# Mutating a nanobody against a helix-turn-helix domain protein

The target is a helix-turn-helix conjugative transposon-like domain-containing protein from the Terrabacteria group.

Target sequence: MTYETVVAATHGDPVAAEEVLEHFDSAIDGLCTHAFVDEGGHTEYGVDTQMKTEMQGRLLTAMLHFKP

Starting nanobody, numbered sequentially along the chain: QVQLVESGGGPVEAGGSLRLSCAASGRTSNILFMAWFRQAPGKEREFLSVLLWSVSGTSIADSVKGRFTMSRDPAKITVYLQMNGLKPEDTAVYYCAARTNVSGPRVRNPRAYDDWGQGTQVTVSS

A model of the two together, with the target as the first chain:
Amino acid sequence: MTYETVVAATHGDPVAAEEVLEHFDSAIDGLCTHAFVDEGGHTEYGVDTQMKTEMQGRLLTAMLHFKP
Amino acid sequence: QVQLVESGGGPVEAGGSLRLSCAASGRTSNILFMAWFRQAPGKEREFLSVLLWSVSGTSIADSVKGRFTMSRDPAKITVYLQMNGLKPEDTAVYYCAARTNVSGPRVRNPRAYDDWGQGTQVTVSS
């Protein structure tokens, strides 16, 4: 991920922001992974998509204040 | 899982303007991007613009830059496409699309989008 991409993302450019979000995607998934019980009573592990979307939004909003 | 409804299309004279709207409903909390595409008969869907929902940043295709702008309603899950200086070449079905993840194709590729509206027809007469 280039310096130019980071700078563009700090200005809210959707194309650059996509690259930033993809770069951190596995880390964010790890932070948002929960155990849950499915309809059959089995424990499953999965990404909490609402939490993930909130965390991605917080990253992007924080980037608008970042001055590289 | 996200329902999208486009509106505001119709006939317009060359040089005129239209404002398209796209209202989202359903599981809207996961939307990361919303985009506008268009498709003329016999052609593939053409990227027009994309909005990054959380911060309202936009990108617009070079072919329509200066004439089209994308925006969002601050109070609801709705995006707009303002189209000025319309030409007969702009005649197409205009589609709204929503994307909830970042894996796979890039944001300008229609395959990146999970949910699509039914489209609204724009017809520009000379």
């Amino acid at each position: 991920m280039t310096y130019e991409t980071v700078v563009a993302a700090t200005h809210g450019d959707p194309v650059a922001a996509e690259e930033v979000l993809e770069h951190f995607d596995s880390a964010i998934d790890g932070l948002c992974t929960h155990a849950f019980v499915d309809e059959g009573g089995h424990t499953e592990y999965g990404v909490d998509t609402q939490m993930k979307t909130e965390m991605q939004g917080r990253l992007l909003t924080a980037m608008l204040h970042f001055k590289p | 899982q996200v329902q999208l409804v486009e509106s505001g299309g119709g006939p317009v004279e060359a040089g005129g303007s239209l404002r398209l709207s796209c209202a989202a409903s359903g599981r809207t909390s996961n939307i990361l991007f919303m985009a506008w595409f268009r498709q003329a008969p016999g052609k593939e869907r053409e990227f027009l613009s994309v909005l990054l929902w959380s911060v309202s940043g936009t990108s617009i295709a070079d072919s329509v830059k200066g004439r089209f702008t994308m925006s969002r309603d601050p109070a609801k899950i709705t995006v707009y496409l303002q189209m000025n200086g319309l030409k007969p070449e702009d005649t197409a079905v205009y589609y709204c699309a929503a994307r909830t993840n970042v894996s796979g194709p890039r944001v300008r590729n229609p395959r990146a989008y999970d949910d699509w509206g039914q489209g609204t027809q724009v017809t520009v007469s000379s």

All structures and outcomes here are computed, so each verdict reflects a predicted interface rather than a laboratory measurement.

## Variant 1

Problem: The starting nanobody is the first template, meaning the best design so far. What does R99N in CDR3 do?

Solution: It underperforms badly in silico and is dropped. Binder Arg99 forms a salt bridge with target Glu18, whereas the variant cannot be placed confidently. Asparagine is shorter and neutral, and this template seems to depend on what the arginine provides.

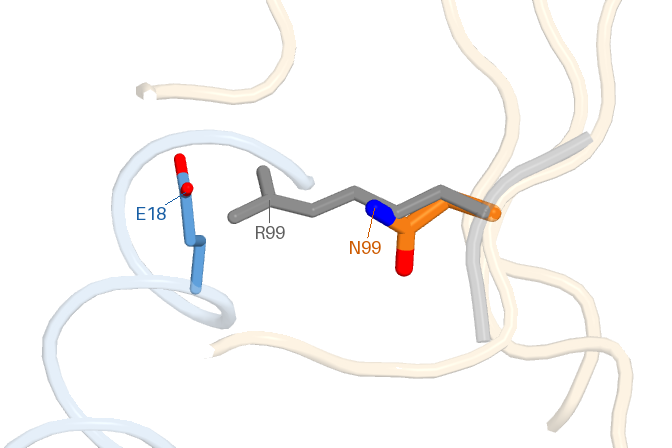
R99N beside target Glu18, with the old side chain gray, the new one orange and target residues blue. Dashes in these pictures mark polar contacts in a single prediction; only those that persist from model to model count as bonds in the text.

## Variant 2

Problem: How does G57A/V102A, spanning CDR2 and CDR3, compare with the template?

Solution: The pair falls far short in silico, leaving no reliable pose. In the template, binder Gly57 grazes target Gly12 and Pro14, while binder Val102 rests against target Leu21, Glu22 and Asp25. Alanine adds bulk at the first site and removes it at the second, and either could be responsible.

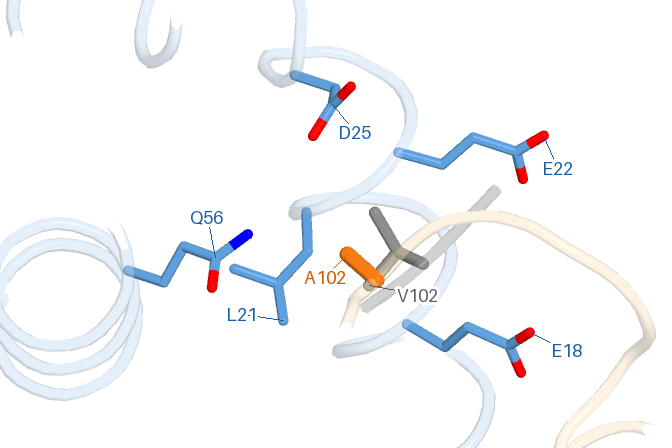
V102A with target Glu18, Leu21, Glu22, Asp25 and Gln56.

## Variant 3

Problem: What follows from shortening a CDR2 side chain with L52A?

Solution: This variant outperforms by a wide margin in silico and becomes the template. Binder Leu52 touches target Pro14, Ala17 and Leu60, while alanine keeps only Pro14. However, binder Phe33 now reaches target Ala17 and Leu21, and binder Ser54 meets target Gly57. The smaller residue probably lets its neighbors settle closer to the target.

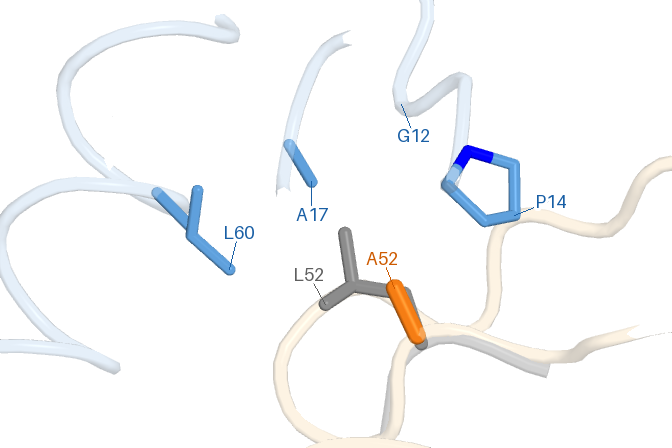
L52A with target Gly12, Pro14, Ala17 and Leu60.

## Variant 4

Problem: How does S54A/N109D, in CDR2 and CDR3, fare?

Solution: It outperforms in silico, and both mutations are carried forward. Binder Ala54 keeps the serine's contact with target Gly57 and adds Leu60, although binder Phe33 loses target Leu21. Binder residue 109 has no lasting contact in either form. Removing a hydroxyl near a leucine plausibly helps, but neither mutation is tested alone.

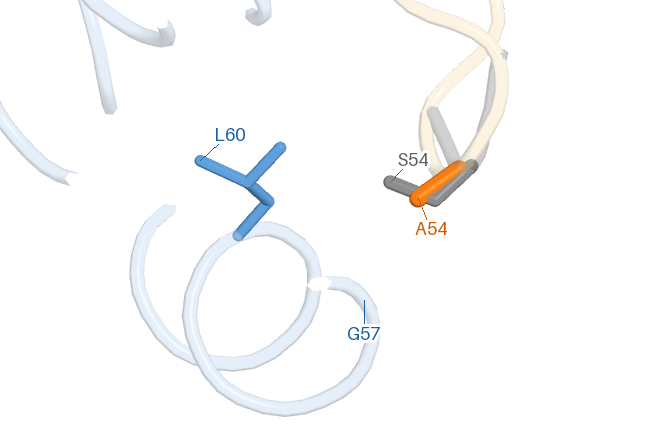
S54A with target Gly57 and Leu60.

## Variant 5

Problem: What happens with G57S alone in CDR2?

Solution: In silico, the variant underperforms severely, so the template stays. Binder Gly57 lightly brushes target Gly12 and Pro14, and with serine the complex has no dependable arrangement. This version of the nanobody may need glycine's flexibility, but the contacts do not settle the matter.

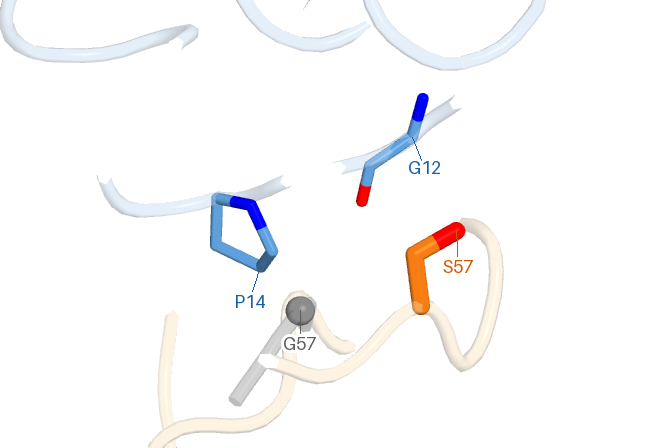
G57S with target Gly12 and Pro14.

## Variant 6

Problem: Does L32M/R108I, in CDR1 and CDR3, change the prediction?

Solution: The pair underperforms in silico and is set aside. Binder Leu32 lies against target Leu21 and Gln56; methionine keeps Gln56 but trades Leu21 for Thr53. Binder residue 108 only skims target Val15 either way. Binder Phe33 regains target Leu21, but binder Val107 loses its backbone hydrogen bond to target Glu18. These shifts may reflect a poorer fit, caused by either mutation.

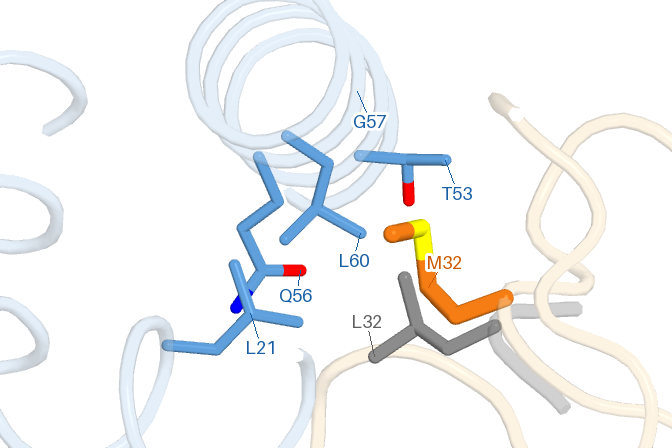
L32M with target Leu21, Thr53, Gln56, Gly57 and Leu60.

## Variant 7

Problem: What is the effect of A52H/T58P, both in CDR2?

Solution: The variant underperforms heavily in silico and is discarded. In the template, binder Ala52 sits against target Pro14, and binder Thr58 grazes target Gly12 and Pro14. No trustworthy pose survives the change. Histidine may crowd the site, or proline may distort the backbone.

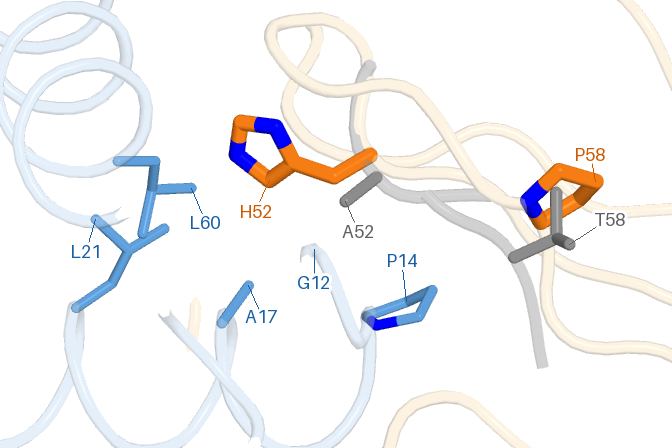
A52H/T58P with target Gly12, Pro14, Ala17, Leu21 and Leu60.

## Variant 8

Problem: N30G/F33L/G57L/R106F alters all three CDRs. How does it do?

Solution: It trails the template by a long way in silico, with its placement uncertain. The mutations remove binder Asn30's hydrogen bond to target Thr53, binder Phe33's ring against target Pro14, Ala17 and Glu18, and binder Arg106's salt bridge to target Glu22. They also put a bulky leucine near target Gly12. No single cause can be separated out.

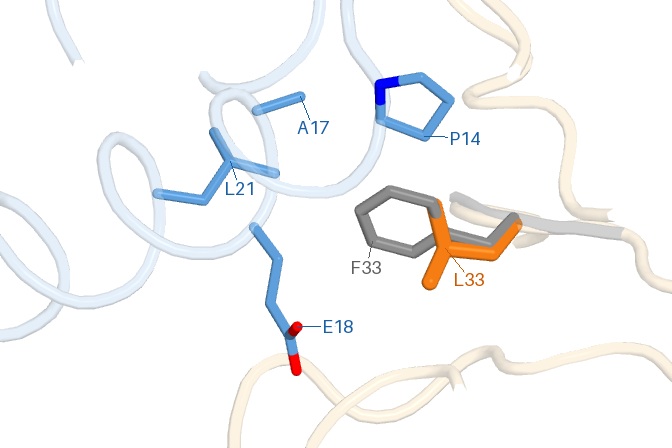
F33L laid onto the template's pose, with target Pro14, Ala17, Glu18 and Leu21.

## Variant 9

Problem: What does a negative charge in CDR1, from S29D, do?

Solution: The variant is about level with the template in silico and is not adopted. Serine and aspartate alike make only glancing contact with target Thr53, so the new charge probably has little to interact with.

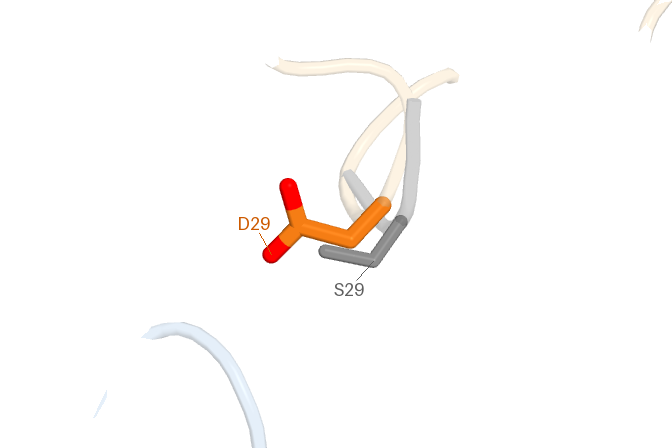
S29D, with no target residue close enough to be drawn.

## Variant 10

Problem: How does S29L/R99H, in CDR1 and CDR3, compare?

Solution: It underperforms in silico, leaving the template unchanged. Binder Leu29 merely brushes target Gln50 and Thr53, and binder His99 does not replace the salt bridge to target Glu18. Hydrogen bonds from binder Asn30 to target Thr53 and from binder Val107's backbone to target Glu18 also disappear. New packing of binder Phe33 with target Leu21, and binder Arg108 with target Val15, apparently fails to compensate.

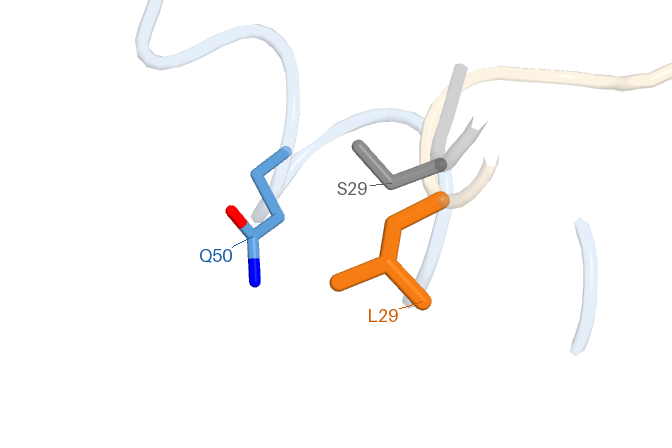
S29L with target Gln50.

## Variant 11

Problem: What happens when L32F/F33L swaps neighboring CDR1 residues?

Solution: The swap underperforms sharply in silico and is rejected. The pose shifts, with binder residue 32 leaving target Leu21 and Gln56 for Leu60, Thr61 and Leu64. Binder Leu33 keeps target Pro14 but loses Ala17 and Glu18. Binder Ala52 and Ala54 move to target Leu64 and His65, respectively. Composition is unchanged, so the position of the aromatic ring seems to matter.

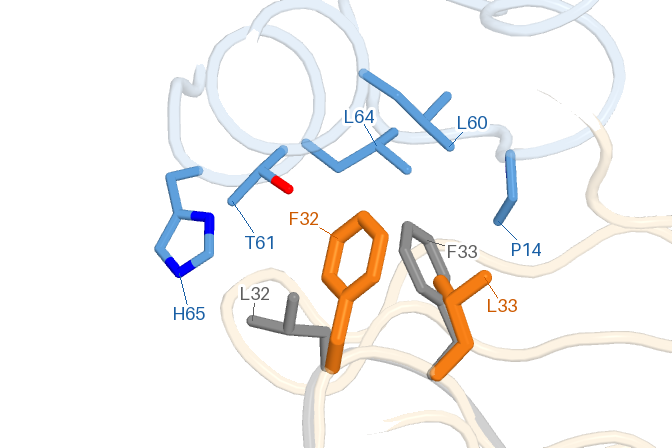
L32F/F33L with the old binder laid onto the new pose, beside target Pro14, Leu60, Thr61, Leu64 and His65.

## Variant 12

Problem: How does A52K in CDR2 fare?

Solution: Lysine underperforms alanine greatly in silico, so Ala52 stays. Its contact with target Pro14 gives way to an unresolved pose. A long, charged side chain probably fits poorly among target Pro14, Ala17 and Leu60, where even leucine is less favored than alanine.

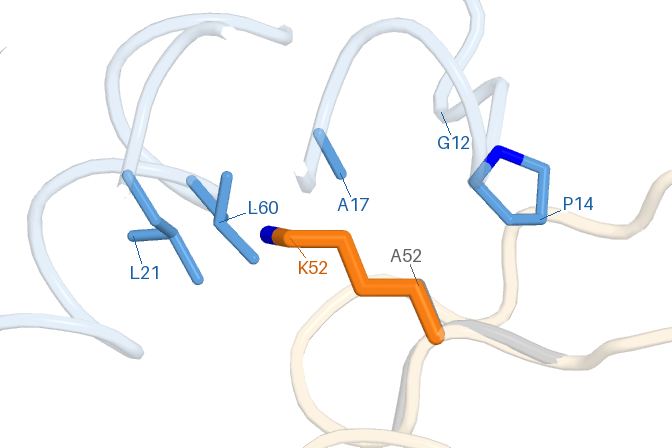
A52K laid onto the template's pose, with target Gly12, Pro14, Ala17, Leu21 and Leu60.

## Variant 13

Problem: What comes of making CDR2 more hydrophobic with A52I/G57L?

Solution: The result is a steep drop in silico, and neither mutation is kept. Binder Ala52 and Gly57 are small residues near target Pro14, and enlarging both leaves no convincing pose. Crowding is a likely explanation, since hydrophobic side chains still need room.

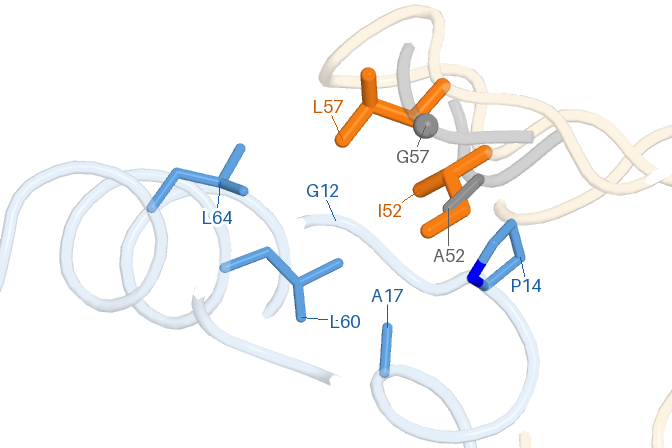
A52I/G57L with target Gly12, Pro14, Ala17, Leu60 and Leu64.

## Variant 14

Problem: How does A52L/A54I/G57S/D114L, across CDR2 and CDR3, perform?

Solution: It underperforms drastically in silico, and the template holds. Larger residues replace binder Ala52, beside target Pro14, and binder Ala54, beside target Gly57 and Leu60. Binder Gly57 also gains a side chain, while binder Asp114 has no stable contact to lose. The pose becomes unreliable, possibly because CDR2 is overfilled.

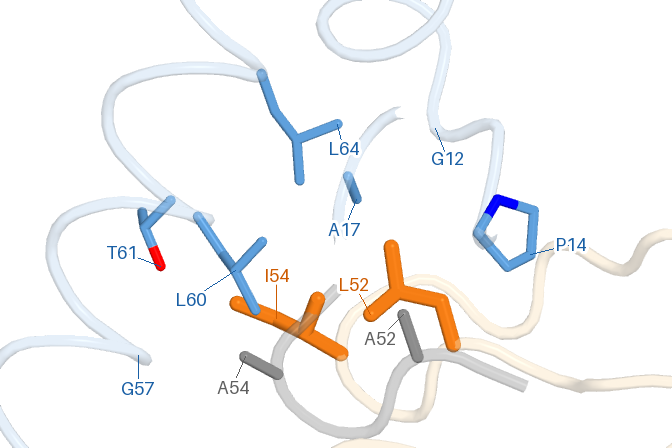
A52L/A54I with target Gly12, Pro14, Ala17, Gly57, Leu60, Thr61 and Leu64.

## Variant 15

Problem: What does G57S/R99N/R106N/D114L, across CDR2 and CDR3, do?

Solution: The combination outperforms in silico and becomes the template. Binder Ser57 nestles against target Gly12 and hydrogen bonds to its backbone. Binder Phe33 gains target Leu21, binder Val55 trades target Gly12 for Thr61, and binder Val107 gains target Pro14.

The salt bridges from binder Arg99 and Arg106 to target Glu18 and Glu22 vanish, as do the hydrogen bonds of binder Asn30 and Val107. Binder Asn106 only grazes the target, and Asn99 and Leu114 make no persistent contact. Closer packing may outweigh the losses. G57S and R99N each fare very poorly alone, so their effects appear to depend on context, and no single mutation earns the credit.

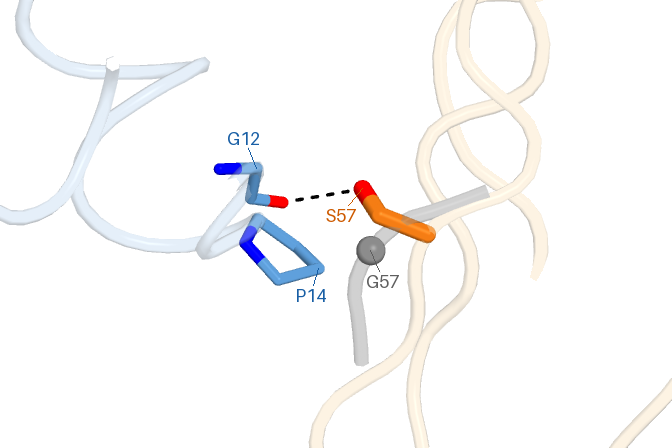
G57S with target Gly12 and Pro14.

## Variant 16

Problem: What is the effect of V102H in CDR3?

Solution: In silico, it underperforms by a large margin, so valine is retained. Binder Val102 fits against target Leu21, Glu22 and Asp25, whereas histidine holds no consistent contact. Binder Val107 also loses target Pro14. Despite the nearby acids, this site seems to suit a compact nonpolar side chain.

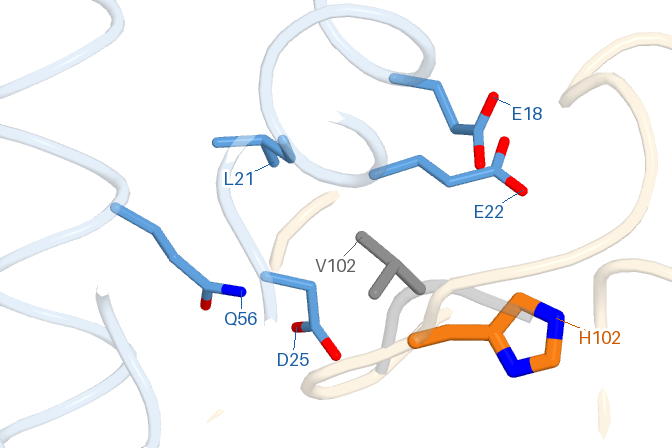
V102H with target Glu18, Leu21, Glu22, Asp25 and Gln56.

## Variant 17

Problem: How does I31L/S56D/V102A/V107S, touching every CDR, compare?

Solution: It lands far below the template in silico, without a credible pose. Binder Ile31 and Ser56 have little or no target contact to begin with. Binder Val102 covers target Leu21, Glu22 and Asp25, and binder Val107 covers target Pro14, Val15 and Glu18. Shrinking both valines is a plausible cause, though the other mutations may contribute.

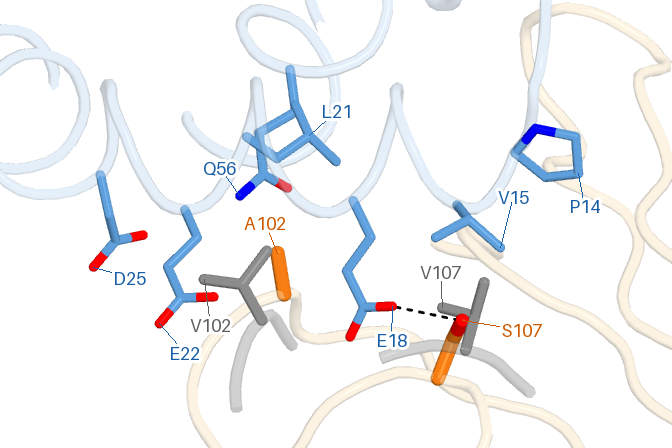
V102A/V107S with target Pro14, Val15, Glu18, Leu21, Glu22, Asp25 and Gln56.

## Variant 18

Problem: What does N101D in CDR3 do?

Solution: The variant underperforms strongly in silico and is not kept. Binder Asn101 makes faint contact with target Lys52, so aspartate might be expected to form a salt bridge, yet no secure pose emerges. The contacts do not explain this, though repulsion from the largely acidic target is possible.

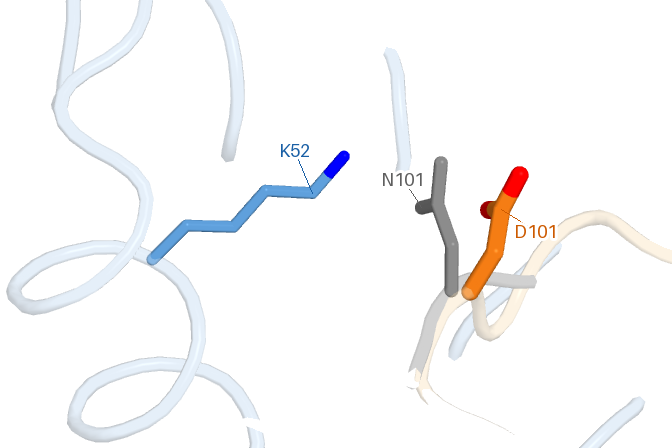
N101D laid onto the template's pose, with target Lys52.

## The resulting design

Variant 15 is the best overall, carrying L52A/S54A/G57S/R99N/R106N/N109D/D114L. It far outperforms the starting nanobody in silico, and its interface is predicted with confidence.

Final sequence: QVQLVESGGGPVEAGGSLRLSCAASGRTSNILFMAWFRQAPGKEREFLSVLAWAVSSTSIADSVKGRFTMSRDPAKITVYLQMNGLKPEDTAVYYCAANTNVSGPNVRDPRAYLDWGQGTQVTVSS

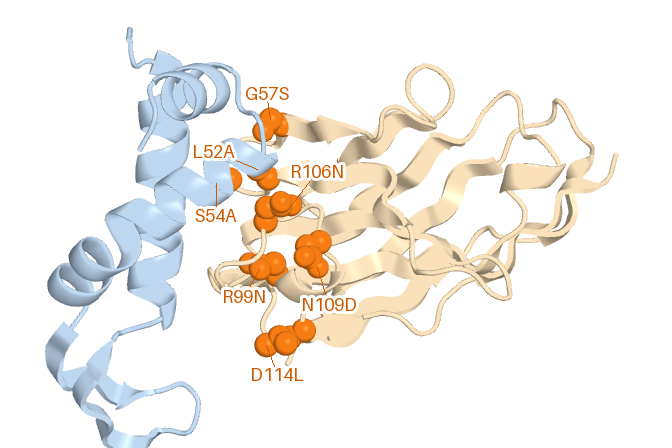
The whole final complex, with the target pale blue, the binder pale orange and side chains that differ from the start as orange spheres.

## What this target wants

The predictions favor close, mostly nonpolar packing against the target's helices. Target Pro14 is central, surrounded by binder Phe33, Val50, Ala52, Ser59 and Val107. In CDR1, they favor leucine at 32, against target Leu21 and Gln56, with the aromatic ring at 33 spanning target Pro14, Ala17, Glu18 and Leu21.

In CDR2, they favor small residues: alanine clearly at 52, and more tentatively at 54, beside binder Val55 on target Leu60, Thr61 and Leu64. Binder Ser57 bonds to target Gly12's backbone, but is favored only together with the CDR3 mutations of variant 15. In CDR3, compact valines at 102 and 107 suit the target stretch from Pro14 to Asp25.

Charge pairing appears less decisive. The final model has a salt bridge from binder Arg27 to target Glu39 but does without those to Glu18 and Glu22. The predictions argue against bulk at binder positions 52 and 57, swapping residues 32 and 33, replacing Val102, and introducing aspartate at 101.